# Side-chain swaps in a minibinder against an Mth938-like domain-containing protein

The target was an Mth938-like domain-containing protein from unclassified Rickettsiales.

Target sequence: MLPLCFFFLNLIEKKKTRSKLQIEFENIENNLFINSYDSGYVIINKKKFRNLISINGNKIVQYDKPNNIYKNTFLDNLIKNADETKKKDLILFGTGVSVLNIPEEIKSFFYKNSVKFEIMNSLAAYKTYNILLHESRNFVSIIKVL

Starting binder sequence: NFTDADLAGKSPEEKEKIRKELEAFSKIREAIENSESMDELKEAVKPIEKELVEVYKEDGFENVTIYFDDDFEKAKEELGRITYEYMKDLVN

Co-folded model of the target and the binder:
């Protein structure tokens, strides 16, 4: 009990100190379909994206290192803004070749705040992402590119 | 650094777009080398973002924003690495 609470408090404190370099791309029309993919990248519109991406509405952010899908400023902001985040139909996580479980601290926070999420391998996430977008769902995605 | 030989075999239109991308990313690397503070780096990057917007408008992206780590030395290191990776991807 106490060790887990102490660890979670330390995790919160550390996120003030680290924000990875990010390049955000914002589209003119809200049609950010994953058009194709190959080893190492996905193509959205006419541009290749690599490593780790987060997609929210008309904005894509690419991160320079995919080692920890659960440590990025996008996820930090979702956690910080739980009242808005719980309004999303889904937070979609694509965790790479295989399913990588969400850290228990974040999982517990999402459950306590009624934040809905799904975790799957990235290939499944590519397909699920396009389906949700076709259905005009209100969701955000964090996907490790294969 | 990347050379004209790295663009061999691409169409004239592809070469021109890649040249503009490489120029913009090369300017980011220069901003890293020349800036002495986070404020200087942010100011140096602003016009480069505008150049990237013009390049990526044809791909359907109306805005491009570069975010930095809060630590100046860390921001330079990460920005240098990712711009090099972008440039390498363009020619390969």
């Amino acid at each position: 009990m106490l060790p887990l609470c102490f660890f979670f408090l330390n995790l919160i404190e550390k996120k003030k100190t680290r924000s990875k370099l990010q390049i955000e791309f914002e589209n003119i029309e809200n049609n950010l379909f994953i058009n194709s993919y190959d080893s190492g990248y996905v193509i959205i519109n006419k541009k290749k994206f690599r490593n780790l991406i987060s997609i929210n509405g008309n904005k894509i952010v690419q991160y320079d290192k995919p080692n920890n899908i659960y440590k990025n400023t996008f996820l930090d902001n979702l956690i910080k803004n739980a009242d808005e985040t719980k309004k999303k139909d889904l937070i979609l996580f694509g965790t790479g070749v295989s399913v990588l479980n969400i850290p228990e601290e974040i999982k517990s926070f999402f459950y306590k705040n009624s934040v809905k999420f799904e975790i799957m391998n990235s290939l499944a996430a590519y397909k699920t992402y396009n389906i949700l977008l076709h259905e005009s769902r209100n969701f955000v995605s964090i996907i490790k590119v294969l | 650094n990347f050379t004209d030989a790295d663009l061999a075999g691409k169409s004239p239109e592809e070469k021109e777009k890649i040249r503009k991308e490489l120029e913009a990313f090369s300017k980011i690397r220069e901003a890293i080398e020349n800036s002495e503070s986070m404020d200087e780096l942010k100011e140096a990057v602003k016009p480069i973002e505008k150049e990237l917007v013009e390049v990526y408008k044809e791909d359907g992206f109306e805005n491009v924003t570069i975010y930095f780590d809060d630590d100046f030395e860390k921001a330079k290191e990460e920005l240098g690495r990712i711009t090099y990776e972008y440039m390498k991807d363009l020619v390969n």

All structures and binding outcomes here were predicted, with no affinity measurements behind them.

## The binder's strand and its surroundings

The first design put leucine in place of Val64, in the binder's strand, and tryptophan in place of Leu79, in its third helix. It ranked lower than the starting binder, which remained the running best. Both swaps enlarged hydrophobic side chains, but neither binder could be placed reliably on the target, so no contact could explain the drop.

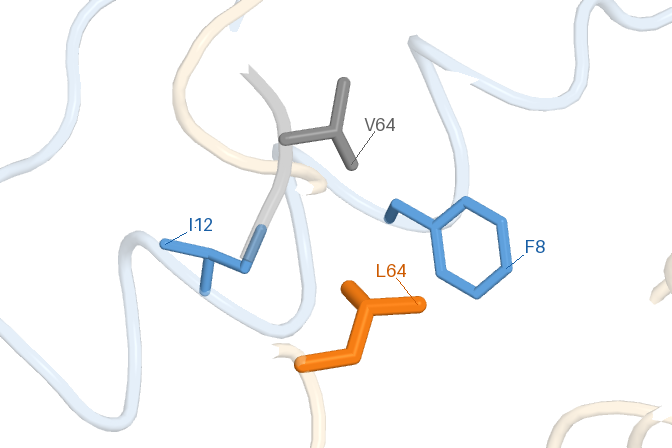
Leucine in place of Val64, with the old binder laid onto the new pose, showing the old side chain in gray, the new one in orange and target Phe8 and Ile12 in blue. Throughout, dashed lines are the polar contacts of just the one model drawn; the discussion ignores those that don't recur across predictions.

With alanine in place of Phe61, in the loop leading into the strand, computed binding went down. The swap cut an aromatic side chain back to a methyl group. The binder's position was uncertain both before and after, leaving it unclear what the ring had contributed.

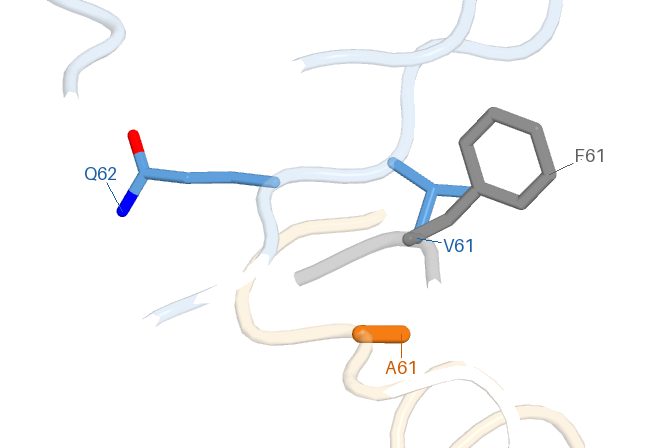
Alanine in place of Phe61, with the old binder laid onto the new pose, near target Val61 and Gln62.

Histidine in place of Tyr56, in the second helix, also ranked lower than the start. Histidine offered a smaller, more polar ring, but there was still no trustworthy complex in which to trace the effect.

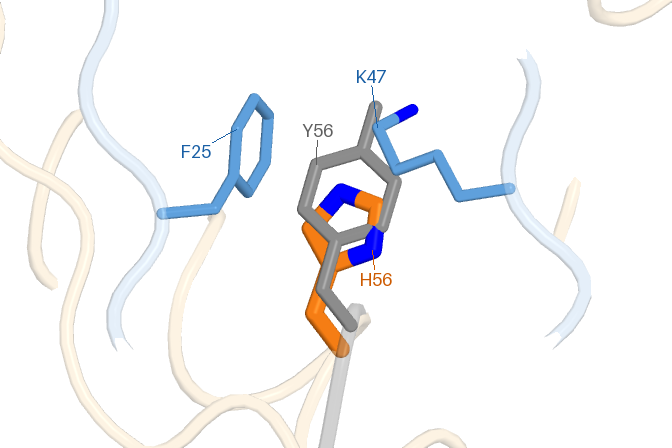
Histidine in place of Tyr56, with target Phe25 and Lys47.

The next design had aspartate in place of Glu62, at the start of the strand. Computed binding went up sharply, and this became the running best. Where the glutamate version had no dependable placement, Asp62 made a backbone-to-backbone hydrogen bond with target Glu26, rested against target Asn27 and Ile28, and hydrogen-bonded to the backbone of Ile28.

The swap kept the negative charge and removed a single methylene group. The shorter, less flexible side chain may have reached the target's backbone while letting the two strands lie close enough to pair.

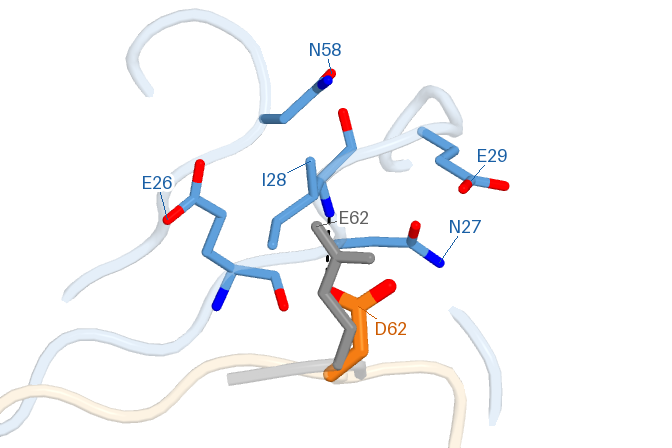
Aspartate in place of Glu62, with target Glu26, Asn27, Ile28, Glu29 and Asn58.

## The helices and the loop after the strand

Lysine in place of Glu16, in the first helix, came with proline in place of Lys50, in the second. The design ranked higher, and both swaps joined Asp62 in the running best. Neither position held a lasting contact with the target before or after, so contacts did not explain the gain. A charge reversal or a backbone-restricting proline could have adjusted the binder's own fold, but their effects could not be separated.

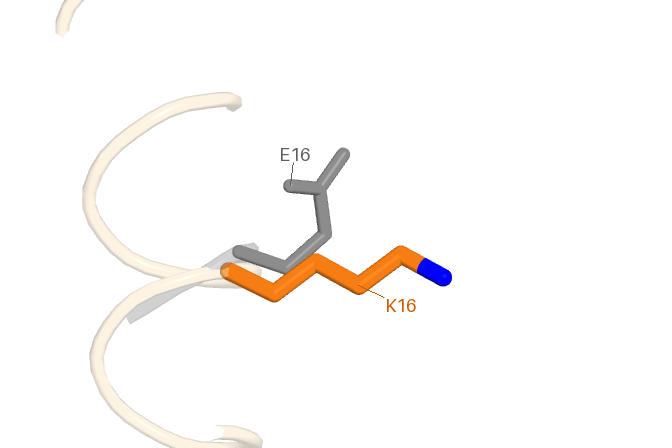
Lysine in place of Glu16, with no target residue close enough to draw.

Asparagine in place of Asp69, in the loop after the strand, sent computed binding down. Asp69 had lain against target Lys20 and hydrogen-bonded to its backbone, whereas the asparagine only grazed target Arg18, Ser19, Lys20 and Leu21. Elsewhere, binder Glu78 gained a hydrogen bond to the backbone of target Leu21, and binder Asn63 lost its packing against target Ile28. Since asparagine has nearly the shape of aspartate without its charge, the result suggested that this basic stretch of the target favored an acidic partner.

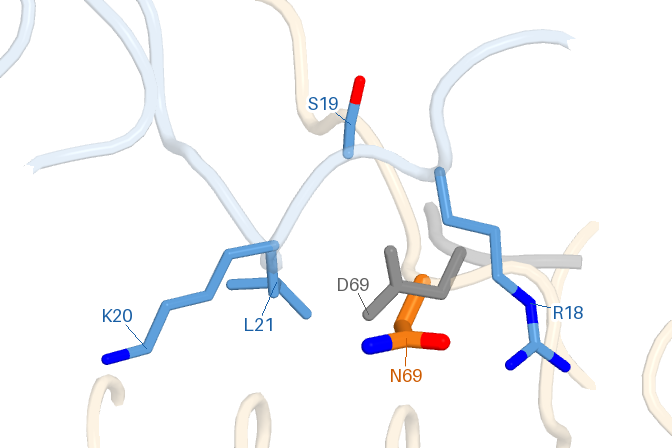
Asparagine in place of Asp69, with target Arg18, Ser19, Lys20 and Leu21.

Another design combined arginine in place of Lys42, in the second helix, with serine in place of Asn92, at the binder's C-terminus. It ranked about level with the running best and was not kept. One swap preserved a positive charge and the other a small polar side chain, and neither site engaged the target consistently in either form.

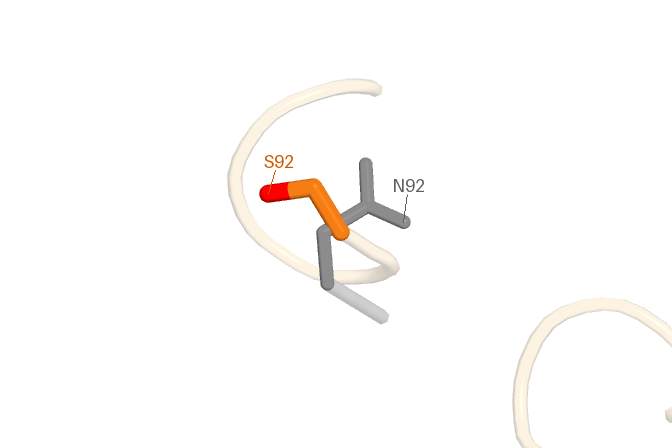
Serine in place of Asn92, with no target residue near enough to show.

Computed binding was also essentially unchanged when valine in place of Thr83, in the third helix, accompanied serine in place of Asn92. Valine traded threonine's hydroxyl for a methyl group while keeping its branched shape. Neither the old residues nor the new ones made a persistent target contact, and the running best stayed as it was.

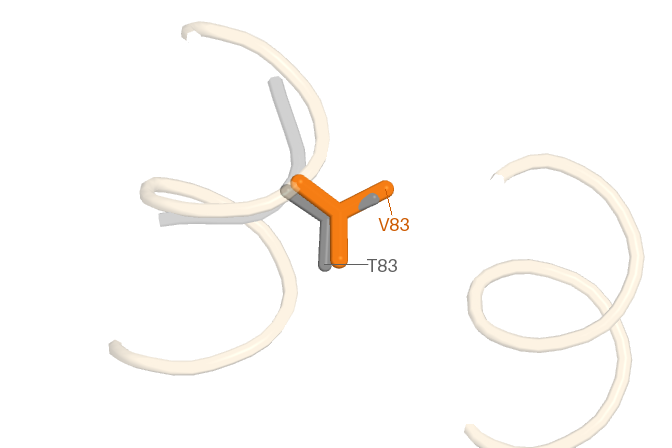
Valine in place of Thr83, with no target residue within drawing range.

## The paired strands and the loop before them

Threonine in place of Phe61, together with isoleucine in place of Val64, ranked far lower. In the running best, the binder's Phe61 nestled among target Phe25, Leu32, Ile44, Phe49 and Ile60, and also met Glu26, Asn45 and Lys47. Binder Val64 leaned on target Phe25 nearby. After the swaps, the binder no longer had a reliable position.

A small, polar threonine probably could not fill this largely hydrophobic pocket, and isoleucine may have crowded target Phe25. Neither swap was tried alone, so the loss could not be assigned to one.

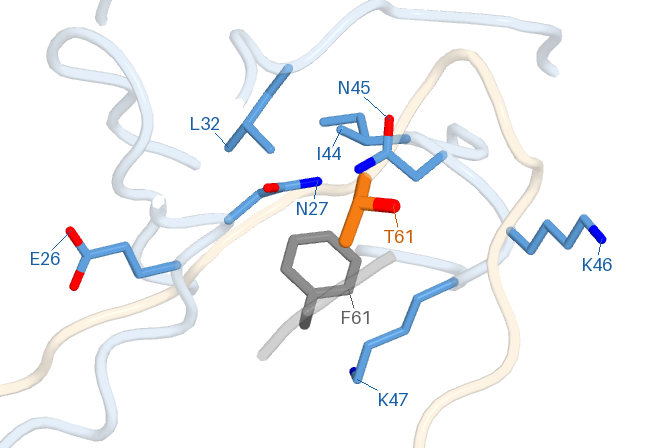
Threonine in place of Phe61, with the variant laid onto the earlier design's pose, among target Glu26, Asn27, Leu32, Ile44, Asn45, Lys46 and Lys47.

The following design put glycine in place of Thr65, in the strand, and phenylalanine in place of Tyr86, in the third helix. Computed binding went down steeply. Gly65 kept the backbone pairing with target Glu24, and Phe86 still lay against target Ile23 and Phe25, but the tyrosine's contact with target Gln62 was gone.

Other contacts shifted too. Binder Phe61 and Asn63 lost their packing against target Ile60 and Ile28, respectively, and binder Tyr67 lost a hydrogen bond to target Glu24. Binder Glu78 came to rest on target Lys20, and binder Arg81 on target Asp64. Glycine, a poor strand former, may have loosened the strand, or the tyrosine hydroxyl may have mattered beside the polar Gln62.

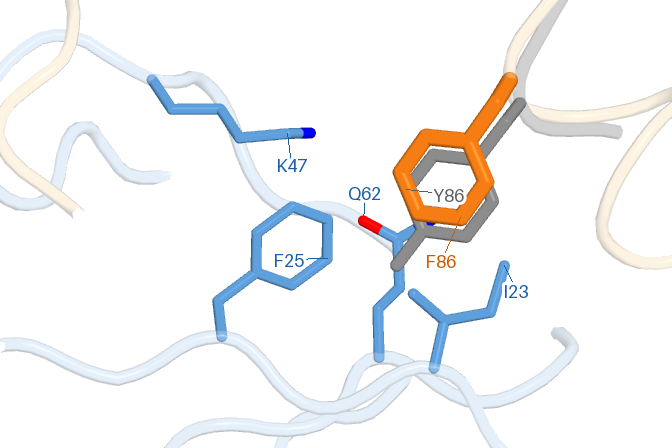
Phenylalanine in place of Tyr86, with target Ile23, Phe25, Lys47 and Gln62.

With threonine in place of Gly60, in the loop, and leucine in place of Ile66, in the strand, the design ranked much lower. The backbone of Gly60 had hydrogen-bonded to target Asn27 and Asn45, while Ile66 had only brushed target Leu21, Gln22 and Ile23. The variant could not be placed with confidence. Glycine can adopt backbone angles that are difficult for threonine, so a distorted loop was a plausible cause, though the leucine could also have contributed.

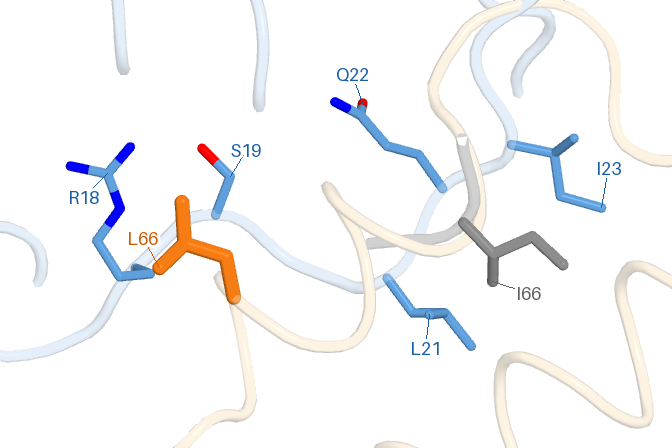
Leucine in place of Ile66, with the variant laid onto the earlier design's pose, near target Arg18, Ser19, Leu21, Gln22 and Ile23.

## The second and third helices and adjoining loops

Arginine in place of Lys42, this time alone, left computed binding about where it was and was not carried forward. Neither side chain kept in touch with the target, and the position appeared to accept either basic residue.

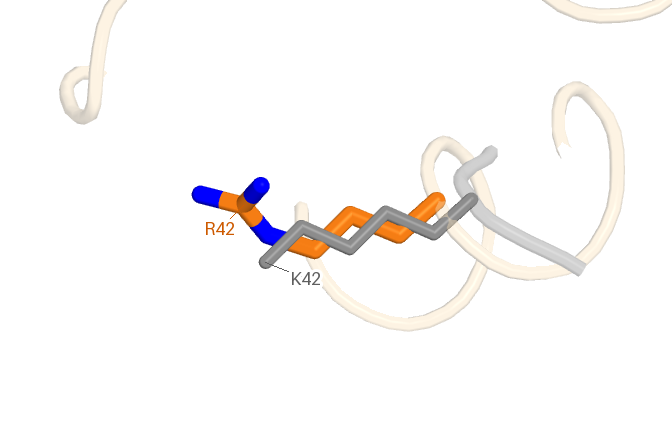
Arginine in place of Lys42, with no target residue close enough to appear.

Proline in place of Ala75, in the third helix, was paired with serine in place of Asn92. This design ranked higher and became the running best. Ala75 had made glancing contact with target Leu21, and Pro75 had no regular target partner. Ser92, unlike the asparagine, hydrogen-bonded to target Arg50.

Binder Asp69 gained a backbone-to-backbone hydrogen bond with target Lys20, binder Leu79 settled against the same lysine, and binder Asp59 met target Lys47. In exchange, binder Asp62 and Asn63 lost their packing against target Asn27 and Ile28, respectively, and binder Tyr67 lost a hydrogen bond to target Glu24. Ser92 had already appeared in designs that ranked level, so the gain may have depended on proline adjusting the helix, alone or in concert with the serine.

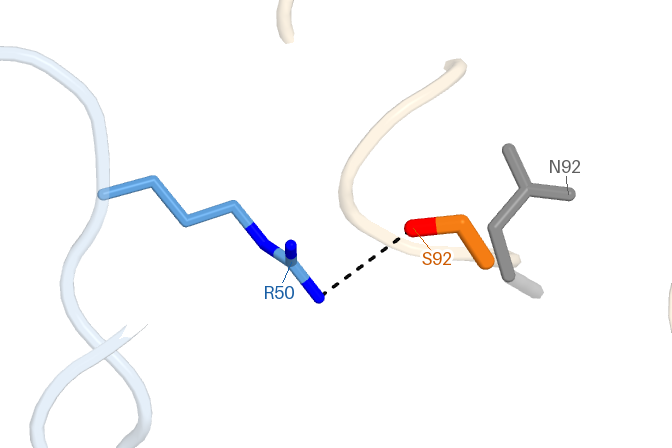
Serine in place of Asn92, with target Arg50.

Aspartate in place of Phe72, in the loop between the strand and the third helix, drove computed binding far down. Phe72 had no stable contact with the target, yet without it the binder's placement became uncertain. Direct contacts did not account for this. The ring may have supported the binder's own core, a role poorly suited to a small, charged residue.

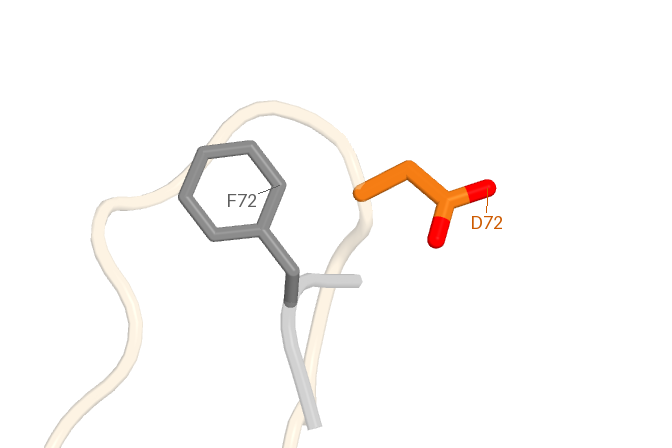
Aspartate in place of Phe72, with no target residue near enough to draw.

Valine in place of Thr83 was then tried on the updated running best, and it ranked far lower. Thr83 now lightly touched target Leu21, and the valine variant had no well-defined position on the target. So faint a contact hardly explained the loss. This design differed from the earlier, neutral Val83 design only by Pro75, suggesting that the proline had changed what the helix could tolerate.

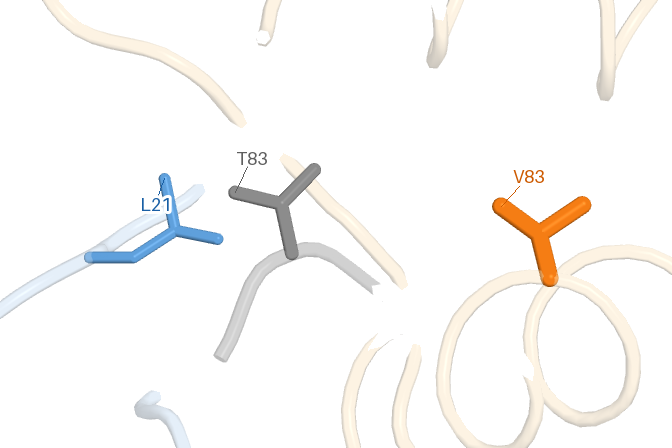
Valine in place of Thr83, with the variant laid onto the earlier design's pose, beside target Leu21.

Arginine in place of Lys42 and alanine in place of Pro47, both in the second helix, made no appreciable difference to the ranking. Although alanine generally suits a helix better than proline, neither site had a sustained target contact before or after, and the swaps were not kept.

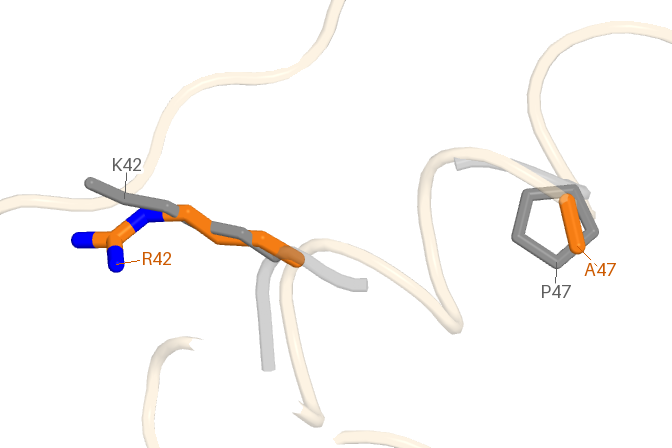
Arginine in place of Lys42 and alanine in place of Pro47, with no target residue close enough to show.

## The interface as a whole

The best design overall carried Lys16, Pro50, Asp62, Pro75 and Ser92. It ranked far higher than the start, and its interface was predicted with confidence.

Final binder sequence: NFTDADLAGKSPEEKKKIRKELEAFSKIREAIENSESMDELKEAVKPIEPELVEVYKEDGFDNVTIYFDDDFEKPKEELGRITYEYMKDLVS

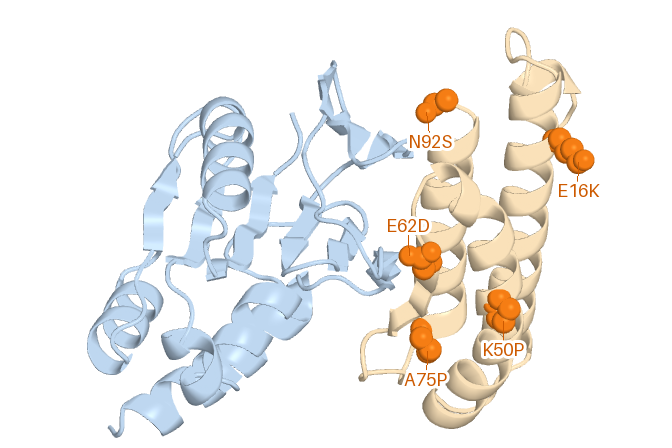
The whole final complex, with the target in pale blue, the binder in pale orange and the side chains that differ from the start as orange spheres.

The predictions favored a binder strand paired with the target's own, through backbone hydrogen bonds from Asp62 and Asn63 to target Glu26, Thr65 to target Glu24, and Tyr67 to target Gln22. At one end, they favored the short acid Asp62 over glutamate, next to a glycine at 60 and a large aromatic residue at 61 to fill the target's hydrophobic pocket. At the other end, they favored a negative charge at 69, where aspartate formed salt bridges with target Arg18 and Lys20.

Hydrophobic and aromatic side chains backed up this pairing. Binder Tyr56 and Val64 covered target Phe25, binder Phe68 and Ile82 covered target Leu21, and the binder's own Phe25 and Tyr86 covered target Ile23. At the edge, binder Asp89 and Ser92 met target Arg50.

The predictions argued against neutralizing Asp69, putting an acid in place of Phe72, or combining Val83 with Pro75. On the less direct evidence of paired swaps, they also argued against shrinking Phe61, enlarging Val64, replacing Gly60 or Ile66, putting glycine in the strand, or removing the hydroxyl of Tyr86.